# A nanobody against a pentatricopeptide repeat protein

The starting design is a nanobody that rests mainly its CDR1 and CDR3 loops against the helices of its target, a pentatricopeptide repeat-containing protein from rosids.

Target: MGNRVDEAGSLWNMVLHTHSRSISKRLFSRMISLFYHHSMPDKIIEVFADMEELCVRPDENTVKKVTRAFQELGEEEKQKLVLRRYMSKWKYIHFNGE

Starting nanobody: QVQLQESGGGLVQPGGSLRLSCAASGQLLFLRKMSWVRQAPGKGLEVVSDIDLNNDRTYYADSVRGRFTISRDNAKNTLYLQMNSLKPEDTAVYYCAKPPGTLFGSGEYYRGPGTQVTVSS

Structure prediction before any mutation:
Amino acid sequence: MGNRVDEAGSLWNMVLHTHSRSISKRLFSRMISLFYHHSMPDKIIEVFADMEELCVRPDENTVKKVTRAFQELGEEEKQKLVLRRYMSKWKYIHFNGE
Amino acid sequence: QVQLQESGGGLVQPGGSLRLSCAASGQLLFLRKMSWVRQAPGKGLEVVSDIDLNNDRTYYADSVRGRFTISRDNAKNTLYLQMNSLKPEDTAVYYCAKPPGTLFGSGEYYRGPGTQVTVSS
């Protein structure tokens, strides 16, 4: 578990240094999914910050994984702020629901 | 596109106070460490203060420790620098900046246009 994930993290750093301008939304989503399935919330947030730096808008599933990462870190305020920024339909659900 | 906009600078007498603000758009400030950086006339860039992901983790340059206070309002996506007991040597252009991250490679700060602080008797 750790060796393959550590290896993927090292590869990710290399890709960013070498090909930062060509990194696609799909690659960001795959990396976040990898760290999500291996319970690495700090890495999820790190990749998400890179995604924002490159102006790549996250899809709904990516935002959900990021907010889960903040939840696992006990960062409820930050979790809510990410939802507010990226999940406009989530605001409508809260507005209309109980 | 990320945009950082500093404000709150001005002319002040020694011993005075100013509060700098940095409004951010296009990016959540709390995802990374944020810095206040200054450039005095004829000098290079100096990191004045940092605040990291955990709001209790702050750094201050020795020259400003005890006089300046960094803070961040995550809900307003705004970074602050409270500057008290200002001295002529604090005269500089102050920038809100994101330090270079390990994932994007080293050596490049992303910063706003800056705000001038002038401390003169």

All structures and binding changes here are computed predictions, not measurements. Numbering runs sequentially along each chain, without an antibody scheme.

In CDR1, F30 lies against target F70, K78, L81 and V82, while L31 covers target F48, A49, E52 and F70. Binder R32 forms salt bridges with target D50 and E53. From CDR3, K98 also pairs with E53, and L103 and F104 reach target L16 and L54, respectively. Each mutant is made from the parent, the best design so far.

## CDR1 and the neighboring loops

What do L28Y and T102N do together? They are expected to reduce affinity sharply. Binder L28 lies against target V82 and R85, while T102 only grazes the target. The mutant cannot be placed reliably, perhaps because tyrosine is too bulky for the leucine's site.

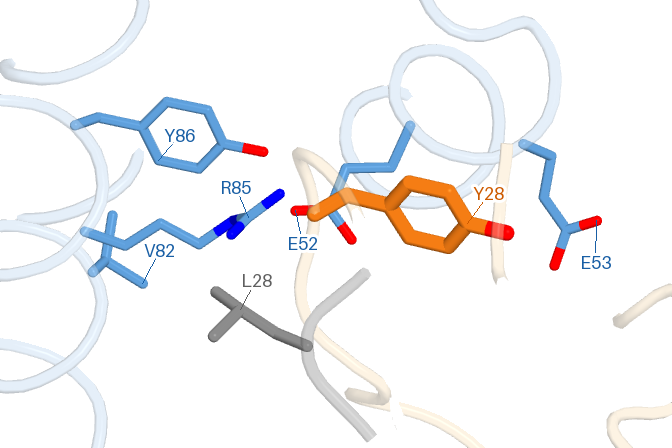
L28Y on the parent's pose near target V82 and R85, with the old side chain gray, the new one orange and target residues blue. Throughout, dashed lines are the polar contacts of just the one model drawn; only those that persist from model to model count as bonds in the text.

How does a mutant with Q27F, R32N and F104L fare? It is expected to reduce affinity. Neutral N32 loses the salt bridges to target D50 and E53, F27 and L104 make only glancing contact, and the nanobody shifts. Lost charge pairing is a plausible cause.

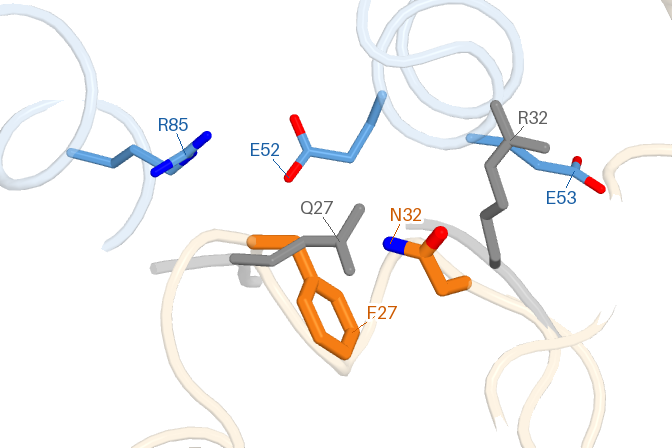
R32N and Q27F near target E52, E53 and R85, with the parent laid onto the new pose.

What if F104L comes with N54K instead? Affinity is expected to stay about level, so the parent is kept. L104 holds phenylalanine's contacts with target E53 and L54. Binder K54 gains a salt bridge to target E46, possibly offset by losses at binder L31 and R32.

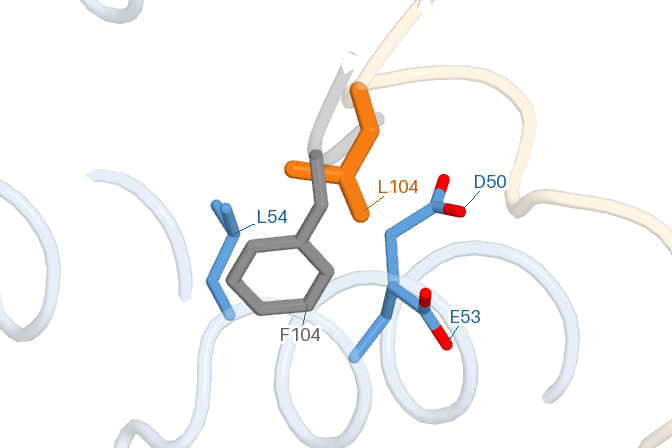
F104L beside target D50, E53 and L54.

What follows from F30P, R32G and L53P? A large reduction in affinity is expected, and no dependable pose emerges. The replacements remove an aromatic ring and a charge, and proline may distort the backbone through which binder L53 hydrogen-bonds to target K78.

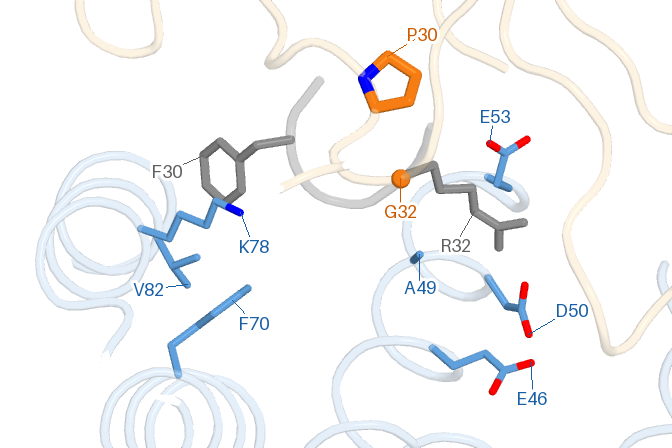
R32G and F30P on the parent's pose, near target D50, E53 and F70.

How do F30Q and L31N affect binding? They are expected to reduce affinity greatly, leaving the pose uncertain. Polar amides probably make poor substitutes for hydrophobic side chains against target F48, F70 and V82.

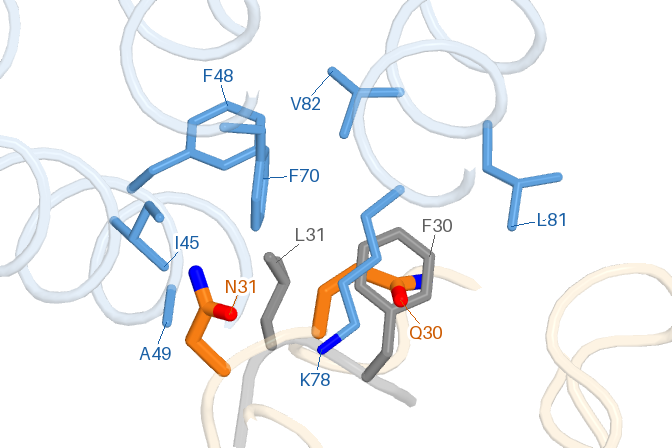
L31N and F30Q on the parent's pose, near target F48, F70 and V82.

## CDR2 and CDR3

What happens with N54K, G101H and F104L? This mutant is expected to enhance affinity and becomes the parent. Where glycine has no stable contact, H101 hydrogen-bonds to target D50, and L104 now spreads over target L16, S20, D50, E53 and L54. Since the other two replacements are neutral as a pair, histidine appears to make the difference in this background.

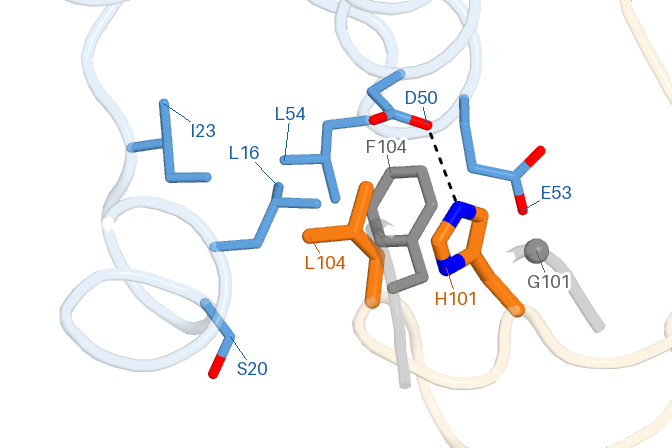
F104L and G101H beside target L16, D50 and L54.

Where do L53A and L104I lead? They are expected to enhance affinity greatly, and both pass into the new parent. Binder position 53 only brushes target K78 before and after. I104 keeps target L16, D50 and L54 but gives up S20 and E53. Isoleucine's branching may fit better, though the contacts neither explain so large a gain nor separate the replacements.

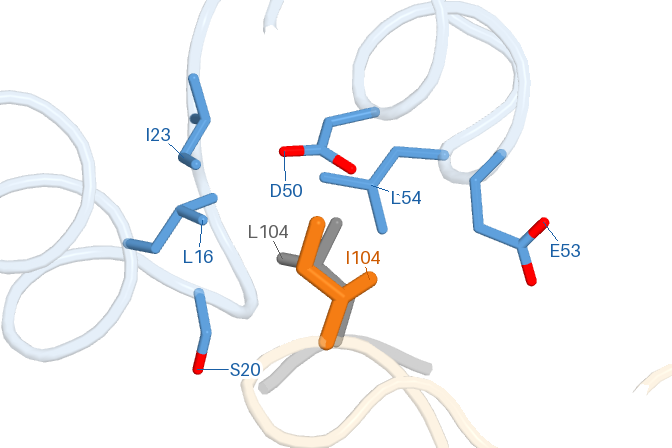
L104I beside target L16, D50 and L54.

## CDR1 around position 30

What is the effect of G26E, F30E and L31M? Expected affinity falls steeply, and the mutant has no trustworthy placement. Glutamate at 30 would bring a charge against target F70, L81 and V82, where shedding water is probably costly.

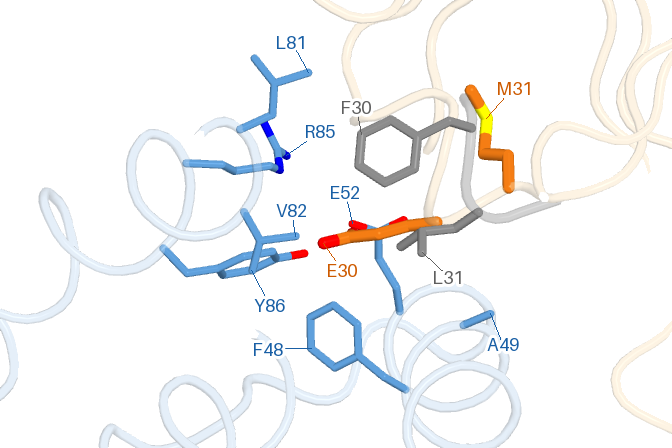
F30E and L31M on the parent's pose, near target F48, L81 and V82.

And G26A with F30L? The pair is expected to reduce affinity sharply, with no clear pose. Leucine may not fill the space of the ring, or alanine may strain the backbone where G26 hydrogen-bonds to target R85.

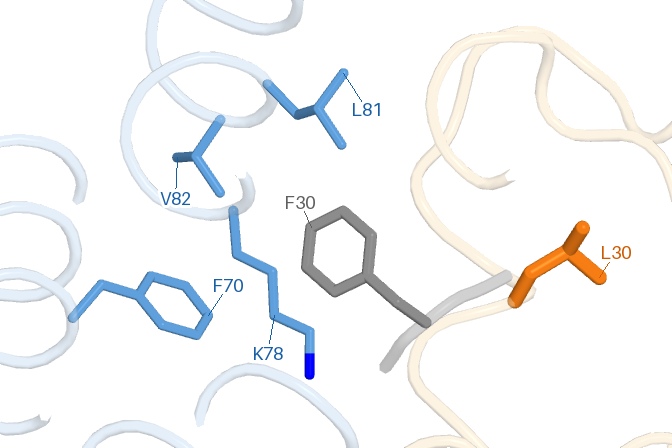
F30L beside target F70, K78, L81 and V82.

## The target's acidic patch and its edges

How do R32Q, K98R and L103W compare with the parent? They are expected to reduce affinity greatly. Q32 trades the salt bridge with target E53 for a hydrogen bond to the backbone of target A49. R98 keeps its pairing with E53, and W103 lies against target L16 and H17, leaving N13. The lost charge or the added bulk could be responsible.

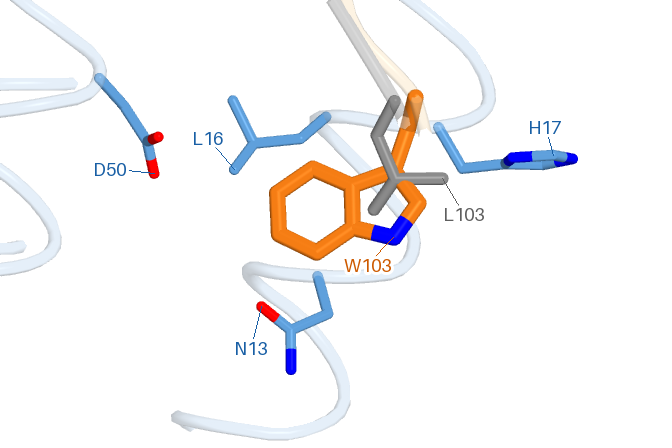
L103W beside target N13, L16 and H17.

What comes of Q27P, F30L and I104L? Much lower affinity is expected, and the pose is unresolved. Three contact sites change at once: Q27 at target E52, F30 at target F70 and V82, and I104 at target L16 and L54. Their shares cannot be separated.

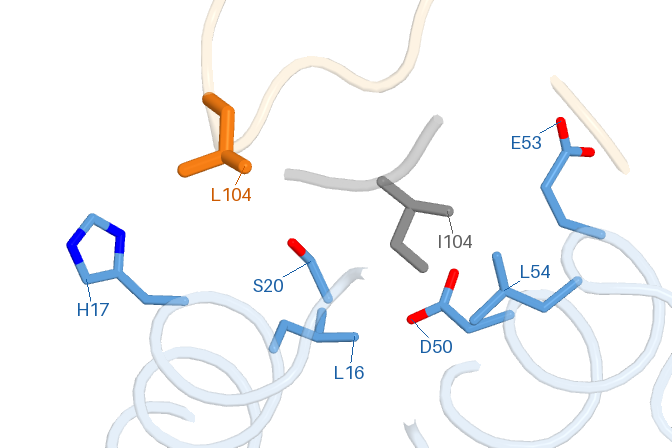
I104L on the parent's pose, near target L16, D50 and L54.

What about L31F, R32L and H101F? These are expected to reduce affinity sharply. Both new rings touch more of the target, but the hydrogen bond to target D50 disappears, as do the salt bridges from R32 and K98 to target E53. Extra packing apparently cannot replace polar partners for these acids.

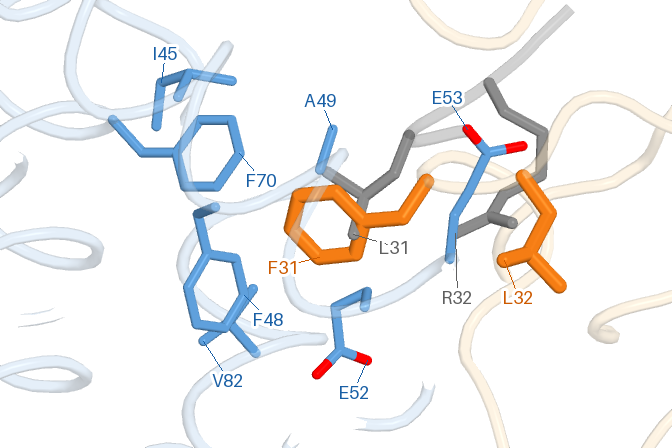
L31F and R32L beside target F48, E53 and F70.

Which way do Q27K, L103F and I104W move binding? A reduction in affinity is expected. K27 adds a salt bridge to target E53, and F103 keeps leucine's partners. However, W104 loses target L16 and D50, and H101 loses its hydrogen bond, suggesting that tryptophan unsettles CDR3.

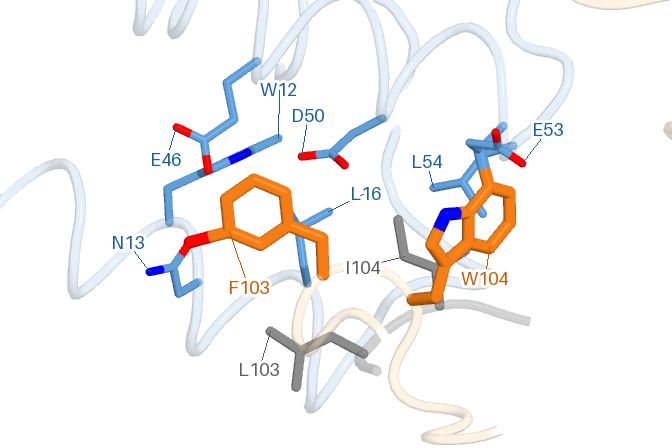
I104W and L103F beside target N13, L16, E53 and L54.

## The target's hydrophobic surfaces

How does the parent respond to L31N and I104K? Its expected affinity drops greatly, and no reliable pose remains. Both replacements put polar groups where hydrocarbon meets the target, at its F48 and A49 and at its L16 and L54, which probably spoils the packing.

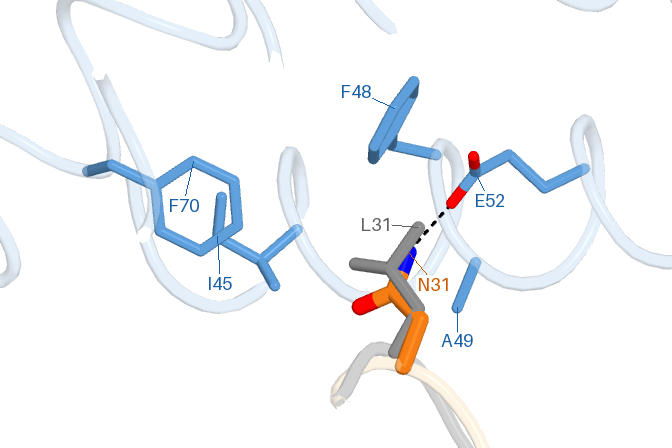
L31N beside target F48 and A49.

What do F30I and L31I change? They are expected to reduce affinity steeply, with the placement in doubt. Both positions stay hydrophobic, so shape seems to matter too: isoleucine branches near the backbone and may fit poorly against target F48 or V82.

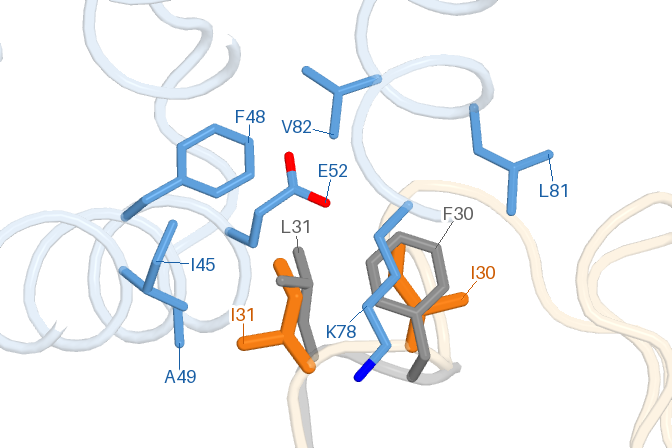
L31I and F30I beside target F48, L81 and V82.

What results from F30R with K98E? Far weaker binding is expected, without a credible pose. Arginine would put a charge on a largely nonpolar surface beside target K78, while E98 would face target E53, likely turning attraction into repulsion.

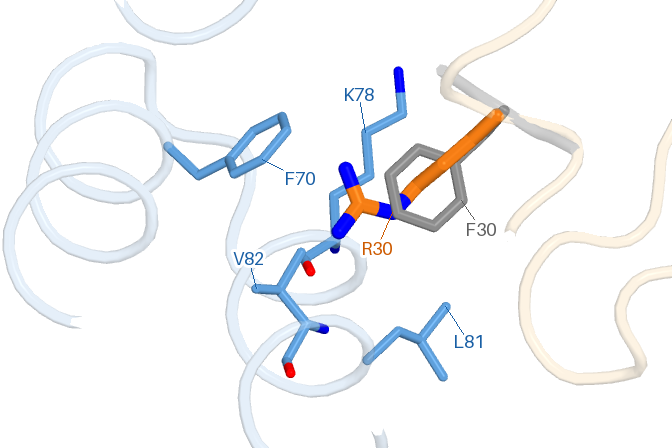
F30R on the parent's pose, near target F70, K78 and V82.

How do L28R and L31M fare? This mutant is expected to reduce affinity greatly and cannot be positioned with confidence. Target R85, which L28 lies against, may repel arginine, and flexible methionine may sit less snugly on target F48.

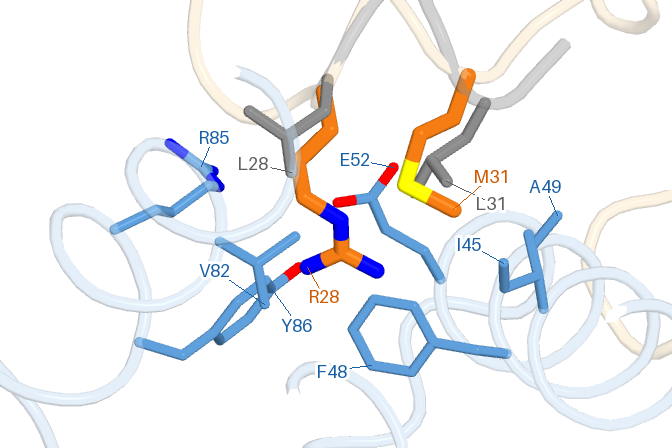
L31M and L28R on the parent's pose, near target F48, V82 and R85.

What do Q27E, F30E and L31Y bring? They are expected to reduce affinity sharply, and the pose is undetermined. E27 would put a like charge by target E52, E30 removes the ring, and Y31 may crowd target F48 and A49.

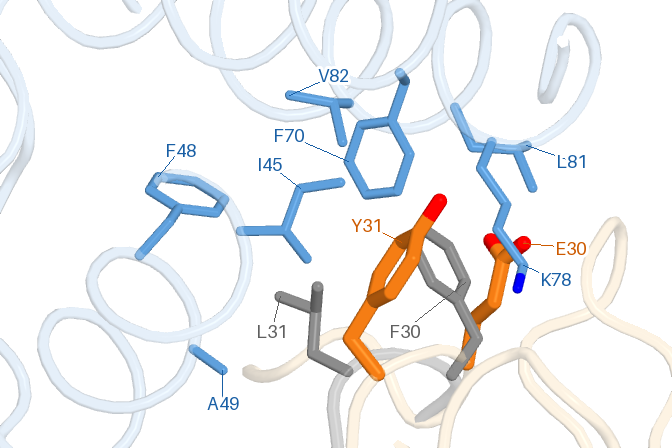
L31Y and F30E on the parent's pose, near target F48, F70 and V82.

What if L31N is paired with H101S? A large loss of affinity is expected, again with no convincing pose. Asparagine is probably too polar for target F48 and A49, and serine may be too short to reach target D50.

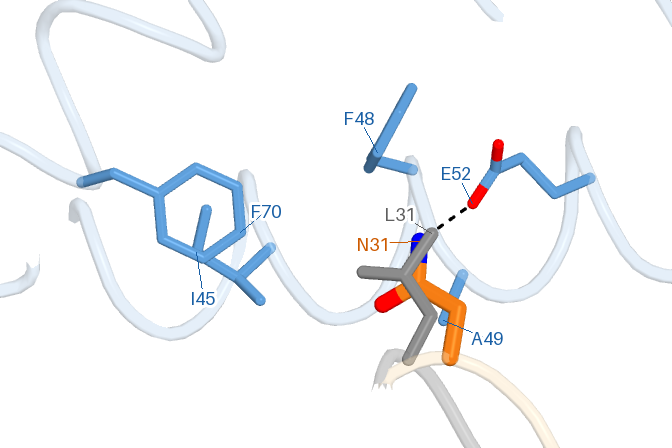
L31N beside target F48, A49 and F70.

## What the target wants from a binder

The best design carries L53A, N54K, G101H and F104I. Together they are expected to enhance affinity greatly over the start, though the modelled interface is only moderately confident.

Best design: QVQLQESGGGLVQPGGSLRLSCAASGQLLFLRKMSWVRQAPGKGLEVVSDIDAKNDRTYYADSVRGRFTISRDNAKNTLYLQMNSLKPEDTAVYYCAKPPHTLIGSGEYYRGPGTQVTVSS

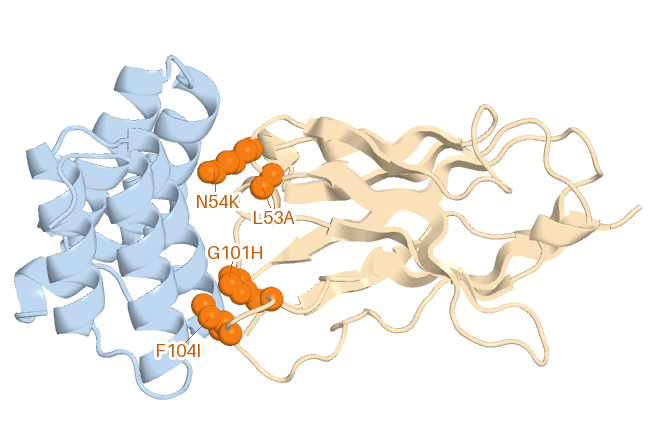
The whole complex, with the target pale blue, the nanobody pale orange and side chains that differ from the start as orange spheres.

The predictions favor a hydrophobic CDR1: L28 against target V82 and R85, aromatic F30 against target F70, K78, L81 and V82, and L31 against target F48 and A49. Every mutant altering one of these fares far worse, although none is altered alone.

At the acidic patch, they favor positive R32 and K98 for target E53, and a hydrogen-bonding H101 for target D50. Nearby, medium-sized aliphatic side chains are preferred, with L103 on target N13 and L16, and I104 on target L16, D50 and L54.

The predictions argue against polar or charged residues at the hydrophobic positions, and against even conservative swaps at binder 30 and 31. They also disfavor mutants that put tryptophan at 103 or 104, add acids opposite target E52 and E53, or trade the acidic patch's polar partners for more packing.